The starting design was a nanobody of 113 residues, modelled against a largely helical face of the bacterial protein GrdX.

Target sequence: MNKINIITNNPKVCQKYNENYKVTFIEGTYMDVLAITRDFIHKGHELLTHPLSGSIKPNETPYKSILISDQPHTMKMHSLMIIEDSIHTAKKFMEMKKMPKWTESILEDFSEIDYRLLESGIESTKI

Starting design: DVQLQASGGGSVQAGGSLRLSCVASQNLLNFRFEGWYRQVPGSQRERVALIFEKVTAYAGSVEGRFTISRDNAKNSIYLQMNNLKPEDSAVYYCRAVRGQEYWGQGTQVTVSS

The predicted pose of the binder on its target:
């Protein structure tokens, strides 16, 4: 059974999908999620969503969720190029402007938005 | 510098409908996301609805009854509230976020049984 694997630092995503999908939960930063996703791509997992999909910028939110293939195969150069470009772009955004000091209410809203964007991404993989 | 004006509250009998409006002083396309929140005296303000582009989220207690929408041409965010219940009585606040949060003044909704 081919399943997706969710790489995330968002506790809400883990809570919502832990029983239905493989979830790799990261106790770390937005950049940690990107770096660990790159490690999976080197092992042969394919990106199923663009790491910077959605219009939330890397320097606006602490949360990131990414879909990859559950099983490794031959490493996909296209996935590697996308994740490396995404890491570079995220670093540029973070260097230009630091994330605001958000209240807990706003962080919860970003957590919800990240979950809903991921939900949309999961639905698109069911073609 | 960014001001939000909420309106449309009032008194209504249970089962009734109200439409809240929130008008922004600046173009909403420059905002990341918007929402409606409500508060009863003595309680924490709670999220009712959130909109980010085409993605929406609702509190479980209002899902299926409330609809958030955005009209960028009018710089407005709306909350359509149907099948209102007494427990929906609260002050409703709109919020918009761009680098920081901005709150409307609030509009009272009172639902009588």
């Amino acid at each position: 059974m081919n399943k997706i694997n969710i790489i995330t630092n968002n506790p809400k995503v883990c809570q919502k999908y832990n029983e239905n999908y493989k979830v790799t939960f990261i106790e770390g930063t937005y950049m940690d999620v990107l770096a660990i996703t790159r490690d999976f791509i080197h092992k042969g997992h394919e990106l199923l969503t663009h790491p910077l999909s959605g219009s939330i910028k890397p320097n606006e939110t602490p949360y990131k969720s990414i879909l990859i293939s559950d099983q490794p195969h031959t490493m996909k150069m296209h996935s590697l190029m996308i994740i490396e470009d995404s890491i570079h772009t995220a670093k540029k955004f973070m260097e230009m402007k630091k994330m605001p000091k958000w209240t807990e209410s706003i962080l919860e809203d970003f957590s919800e938005i990240d979950y809903r964007l991921l939900e949309s991404g999961i639905e698109s993989t069911k073609i | 510098d960014v001001q939000l004006q909420a309106s449309g509250g009032g008194s209504v009998q249970a089962g009734g409908s109200l439409r809240l409006s929130c008008v922004a002083s600046q173009n909403l396309l420059n905002f990341r996301f918007e929402g409606w929140y409500r508060q009863v005296p003595g309680s924490q303000r709670e999220r009712v609805a959130l909109i980010f582009e085409k993605v929406t989220a609702y509190a479980g207690s209002v899902e299926g009854r409330f609809t958030i929408s955005r009209d960028n041409a009018k710089n407005s965010i709306y909350l359509q509230m149907n099948n209102l219940k007494p427990e929906d009585s609260a002050v409703y606040y709109c919020r918009a976020v761009r680098g920081q949060e901005y709150w409307g003044q609030g509009t009272q909704v009172t639902v009588s049984s």

All structures and binding outcomes here were computed, and none was measured. Numbering is sequential along each chain and follows no antibody scheme.

The binder's R47 and R95 formed salt bridges with target D109, and its Y37 added a hydrogen bond. In CDR1, R32 paired with target E60 and F33 lay against the helix bearing D109. CDR2 covered target I113 and its surroundings, while CDR3 reached target W102 and I106.

The first variant changed F to A at position 52 in CDR2, where the ring had touched target S55, I56, I113 and L117. Applied to this binder, the substitution was predicted to be beneficial, and the variant became the current lead. A52 kept only I113, but binder R32, V55 and A57 gained contacts with target I56, L117 and R116, respectively. Removing the ring may have let these neighbours settle closer.

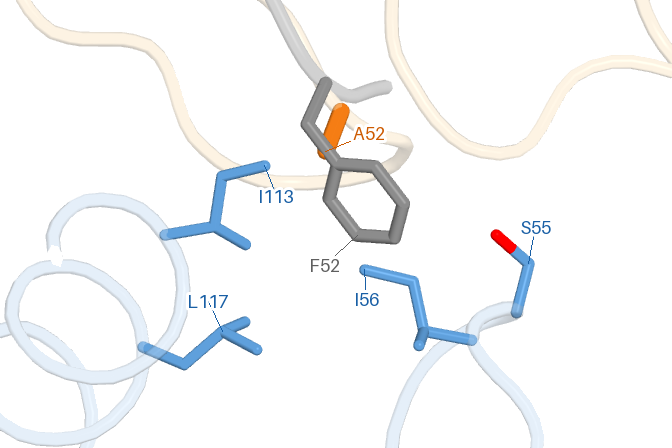
F to A at position 52, with the old side chain gray, the new one orange, and target S55, I56, I113 and L117 blue. In every panel, a dashed line is a polar contact in that particular model; only those that persist from model to model count as bonds in the text.

The next variant combined T to Y at position 56 with V to D at position 97. The threonine had grazed target R116, and the valine had rested on target W102. Predicted binding went down sharply. No reliable pose emerged, so contacts could not explain the loss, though a charge beside tryptophan was a plausible cost.

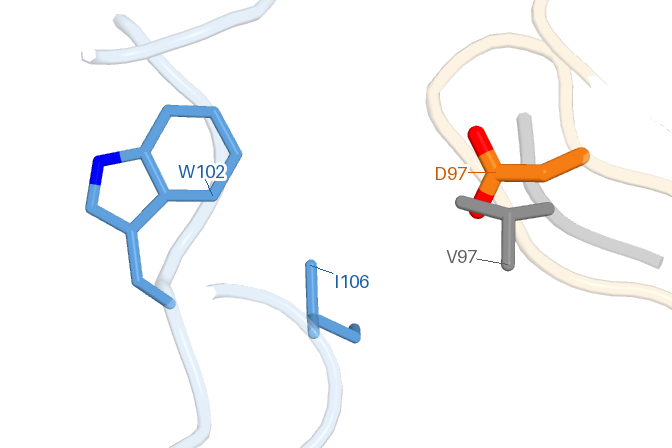
V to D at position 97, beside target W102 and I106.

V to G at position 55 came with Q to W at position 100. The valine had lain against target R116 and L117, while the glutamine had brushed target W102. Introduced into the current lead, the pair produced a large loss in predicted binding. The binder could not be placed with confidence. Losing valine's nonpolar surface may have mattered, as may the added bulk of tryptophan.

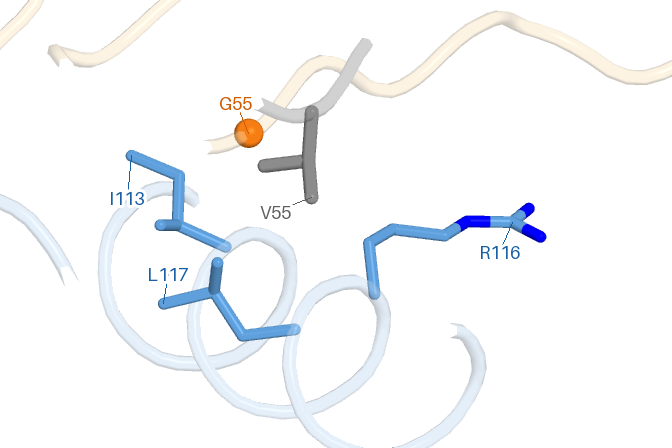
V to G at position 55, near target I113, R116 and L117.

A CDR1 variant changed R to Q at position 32 and F to Y at position 33. The arginine had contacted target I56 and E60, and the phenylalanine target D109, F110 and I113. The pair was predicted to benefit binding and was carried forward. Q32 traded the salt bridge to E60 for a hydrogen bond and reached F110. Y33 kept the ring contacts, added target I106 and hydrogen bonded to D109. Tyrosine seemed suited to a nonpolar patch with an acidic edge, although neither substitution was tested alone.

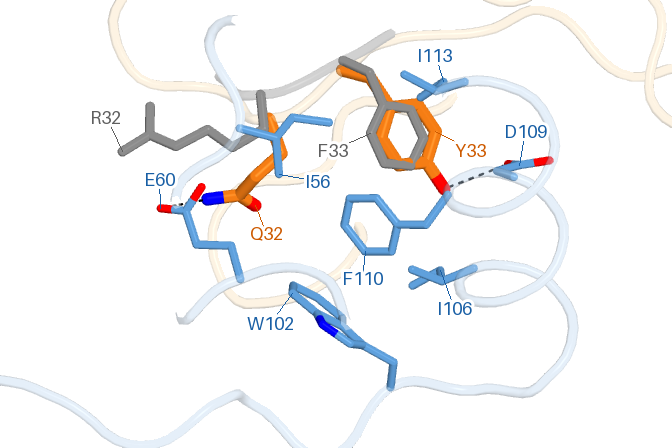
R to Q at position 32 and F to Y at position 33, with target E60, I106, D109, F110 and I113.

T to L at position 56 was paired with R to P at position 95. The threonine had skimmed target R116, while the arginine had bonded to target S105 and D109. Computed binding fell steeply. L56 remained peripheral, and P95 made no lasting contact. The lost salt bridge was a likely cause, and proline may also have strained the base of CDR3.

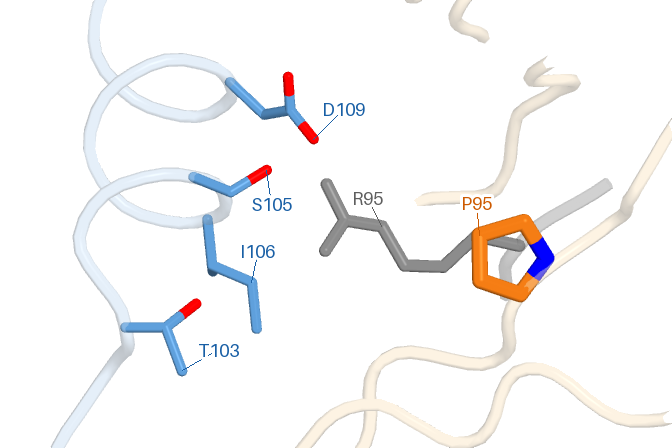
R to P at position 95, near target S105 and D109.

Another variant changed L to F at position 50 and G to K at position 99. The leucine had sat against target D109, E112 and I113, and the glycine at the fringe of target P100 and W102. Together they produced a large predicted loss in binding. F50 lost D109, and K99 lay near target K97. Crowding by the ring, repulsion between the lysines, or both could have been responsible.

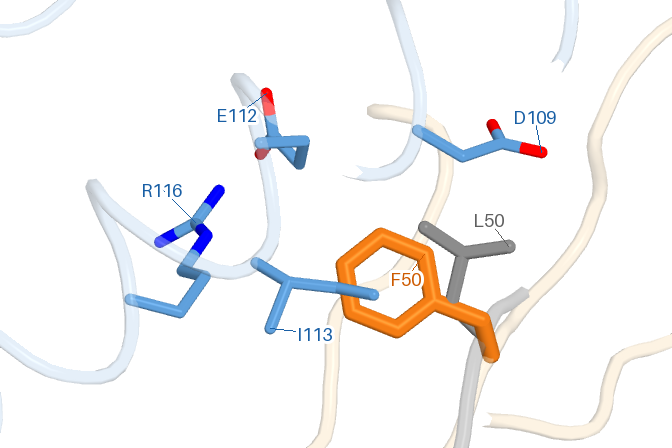
L to F at position 50, facing target D109, E112, I113 and R116.

L to D at position 50 was then combined with A to P at position 52. Both old residues had met target I113, the alanine only faintly, and the leucine also target D109 and E112. The substitutions were predicted to be strongly detrimental. D50 formed a salt bridge with target R116, but the pose shifted and binder Q32 lost target E60. An acid facing two target acids may have forced the move.

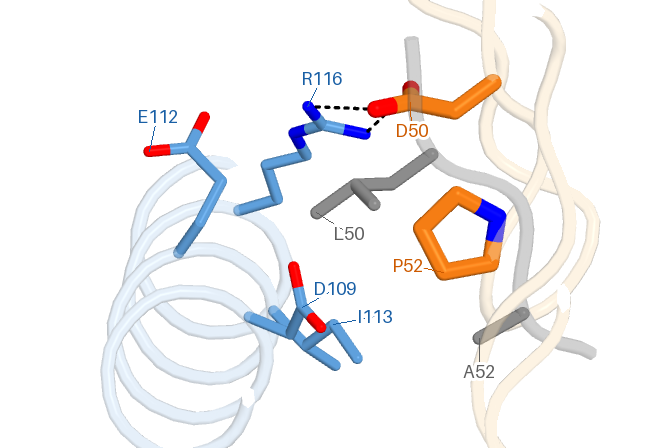
L to D at position 50 and A to P at position 52, with target D109, E112, I113 and R116.

L to P at position 50 accompanied G to K at position 99, replacing the leucine on the target helix and the glycine near target W102. Modelled binding went down. P50 retained only a glancing contact with target D109, and K99 again approached target K97. Lost packing and like charges probably outweighed the contacts gained nearby, including a backbone hydrogen bond from binder Y58 to target R116.

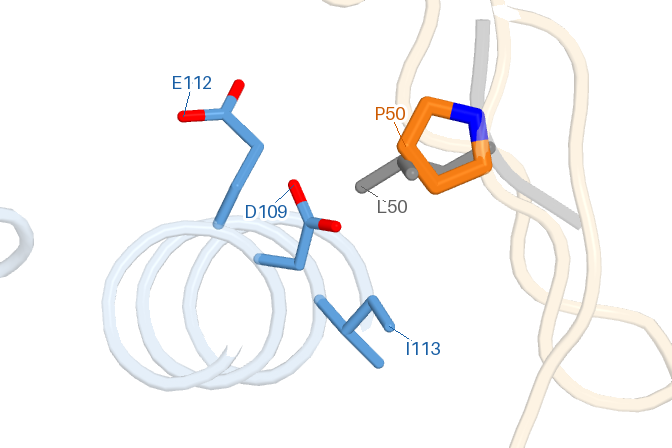
L to P at position 50, opposite target D109, E112 and I113.

Next came R to F at position 95 and G to D at position 99. The arginine had engaged target S105 and D109, and the glycine had grazed target P100 and W102. In the current lead, these produced a loss in predicted binding. Both new residues made only faint contacts, and binder Q32 lost its hydrogen bond to target E60. The ring presumably could not replace arginine's charge pairing.

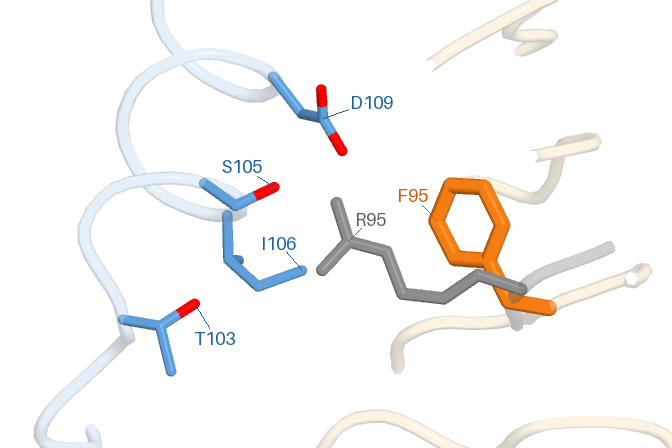
R to F at position 95, with target S105, I106 and D109.

One variant swapped neighbours, changing Q to Y at position 32 and Y to Q at position 33. The glutamine had hydrogen bonded to target E60, and the tyrosine had spanned target I106, D109, F110 and I113. The swap was predicted to be highly detrimental. Y32 lay along the target loop from S55 to E60, while Q33 kept only I113. A ring on the loop apparently could not replace one on the helix.

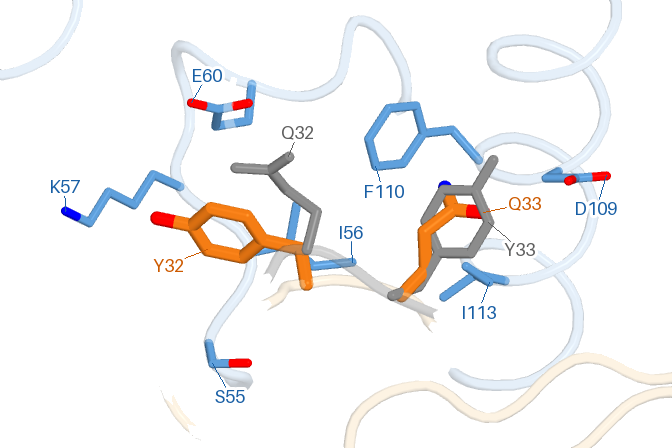
Q to Y at position 32 and Y to Q at position 33, with target S55, I56, K57, E60 and I113.

V to W at position 55 was tried with R to Y at position 95. The valine had touched target R116 and L117, and the arginine target S105 and D109. Expected binding dropped greatly. W55 reached target I56, I113 and L117, and Y95 hydrogen bonded to D109. That neutral bond may have been a poor exchange for a salt bridge, or the tryptophan may have disturbed the fit.

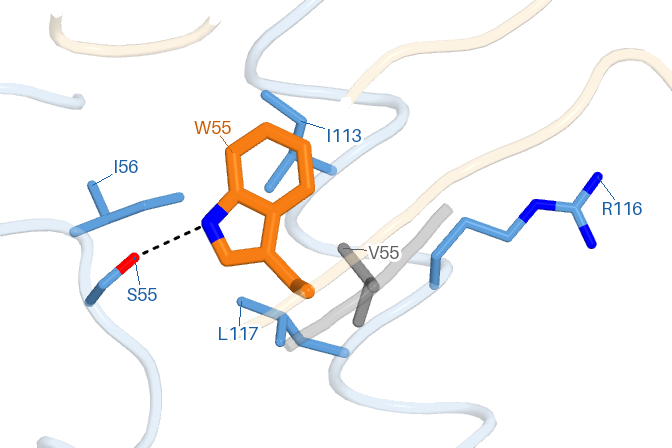
V to W at position 55, among target I56, I113, R116 and L117.

V to I at position 55 was joined by T to W at position 56. The valine had leaned on target R116 and L117, while the threonine had scarcely reached R116. The pair produced essentially no net change in predicted binding and was not kept. I55 preserved valine's contacts and W56 stayed marginal, suggesting that the first substitution was conservative and the second pointed mostly away from the target.

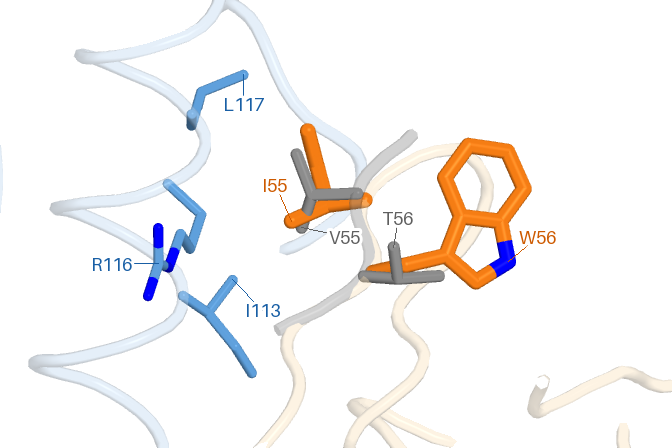
V to I at position 55 and T to W at position 56, near target I113, R116 and L117.

A single substitution, Y to S at position 33, replaced the ring touching target I106, D109, F110 and I113. It was predicted to be severely detrimental to binding. S33 still hydrogen bonded to D109 but lost the packing, which implied that a hydroxyl alone was insufficient and the ring's surface mattered.

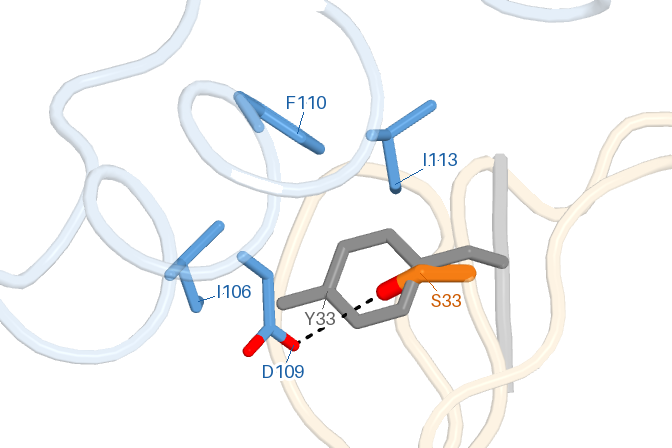
Y to S at position 33, facing target I106, D109, F110 and I113.

L to K at position 50 came with R to L at position 95. The leucine had covered target D109, E112 and I113, and the arginine had bonded to target S105 and D109. Predicted binding went far down. K50 formed salt bridges with D109 and E112, while L95 hardly reached the target. Positive charge at position 50 apparently did not compensate, perhaps because burying lysine strips away its water.

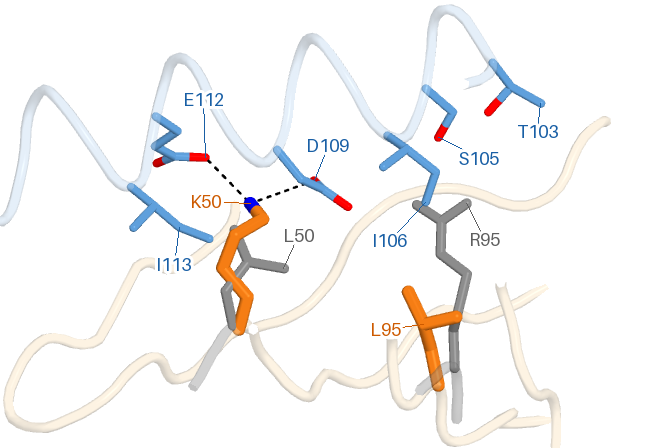
L to K at position 50 and R to L at position 95, with target S105, D109, E112 and I113.

Y to V at position 33 was combined with G to E at position 99. The tyrosine had lain across the target helix and bonded to D109, while the glycine had brushed target P100 and W102. The combination produced a large loss in computed binding. V33 only grazed target F110 and I113. E99 gained a salt bridge with target K97, probably too little to offset the missing ring.

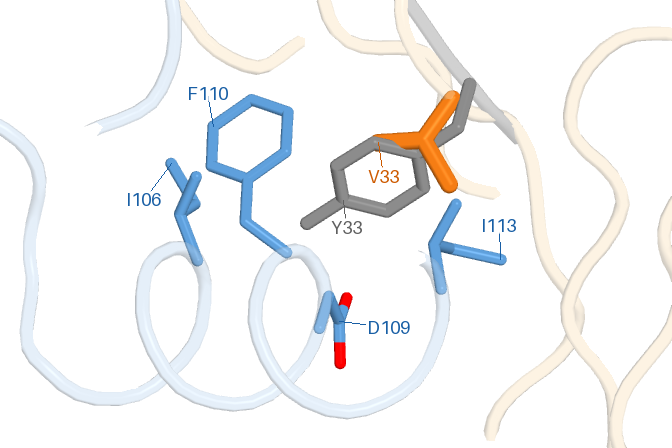
Y to V at position 33, beside target I106, D109, F110 and I113.

A to S at position 57 altered a residue resting against target E112 and R116. The substitution was predicted to be about neutral, and the current lead stayed unchanged. S57 kept both contacts and hydrogen bonded to E112, while binder A52 took over from L50 against target I113. The new bond may have merely replaced one with water.

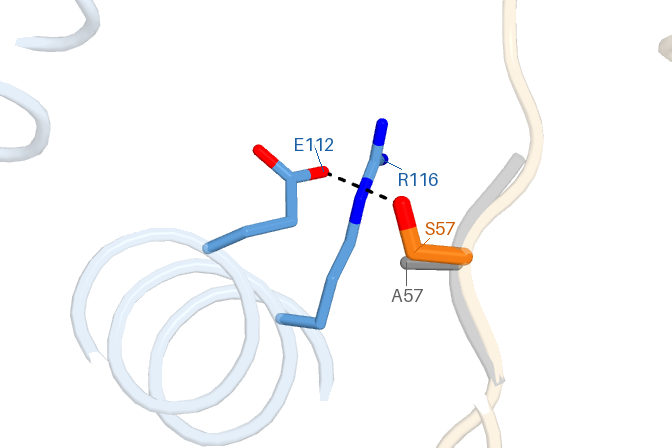
A to S at position 57, with target E112 and R116.

A to S at position 57 was then paired with E to G at position 53. The alanine had touched target E112 and R116, and the glutamate target S55. Predicted binding went up, and this variant became the current lead. S57 again bonded to E112, and the G53 backbone hydrogen bonded to target S55. Since the serine alone had been neutral, the gain seemed to require glycine, alone or in combination, perhaps because it let the loop approach more easily.

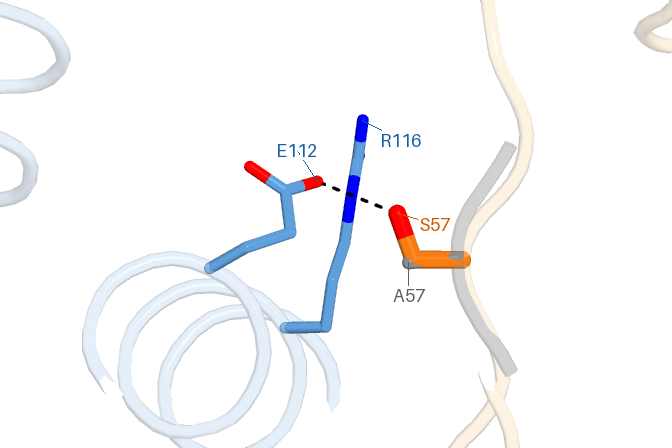
A to S at position 57, beside target E112 and R116.

L to F at position 50 was tested with V to L at position 55. The leucine had contacted target D109, E112 and I113, and the valine target R116 and L117. Introduced into the current lead, they produced a large predicted loss in binding. F50 exchanged D109 for R116 and L55 added I113, but binder S57 lost its bond to E112 and Y33 lost target I106. The added bulk probably disturbed a close fit.

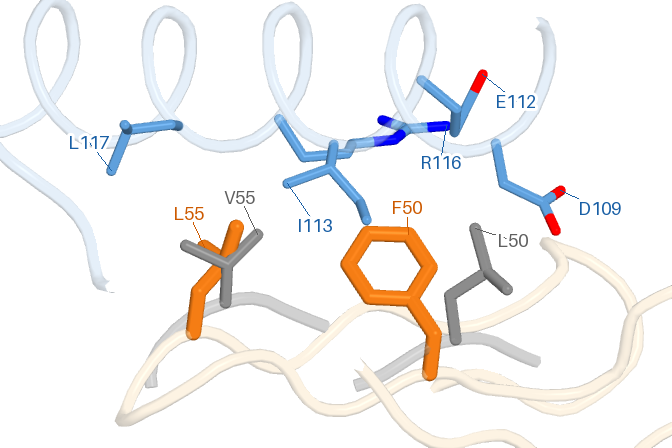
L to F at position 50 and V to L at position 55, with target D109, E112, I113, R116 and L117.

The best design overall carried Q32, Y33, A52, G53 and S57. Its interface was modelled with confidence, and it was predicted to bind far better than the start.

Final design: DVQLQASGGGSVQAGGSLRLSCVASQNLLNFQYEGWYRQVPGSQRERVALIAGKVTSYAGSVEGRFTISRDNAKNSIYLQMNNLKPEDSAVYYCRAVRGQEYWGQGTQVTVSS

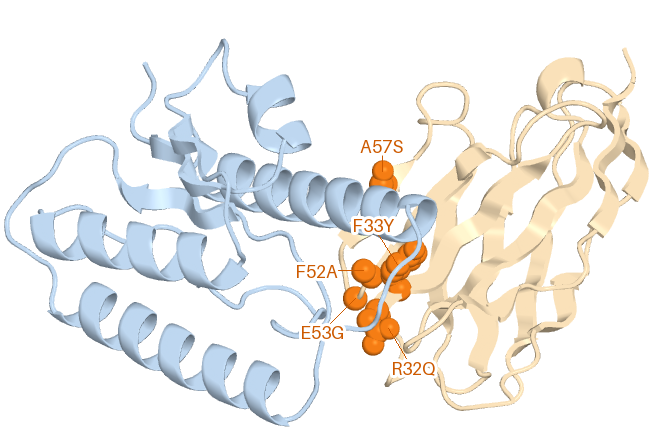
The final complex, with the target pale blue, the binder pale orange and the side chains that differ from the start as orange spheres.

The predictions favored a binder that covered the target's nonpolar I106, F110 and I113 while satisfying the adjacent acids D109 and E112. On the binder, that meant an aromatic ring at position 33, leucine at 50, arginines at 47 and 95, and a hydrogen bond from Y37, although positions 37 and 47 were never varied. Around this core they favored glutamine at 32 facing target E60, small residues at 52, 53 and 57, and modest aliphatic side chains at 55 and 97.

They disfavored removing the ring at position 33. Every variant replacing binder L50, R95 or G99 also fared worse, though always with a second substitution present. New salt bridges or broader contacts did not rescue variants that gave up the central packing or the charge pair between binder R95 and target D109.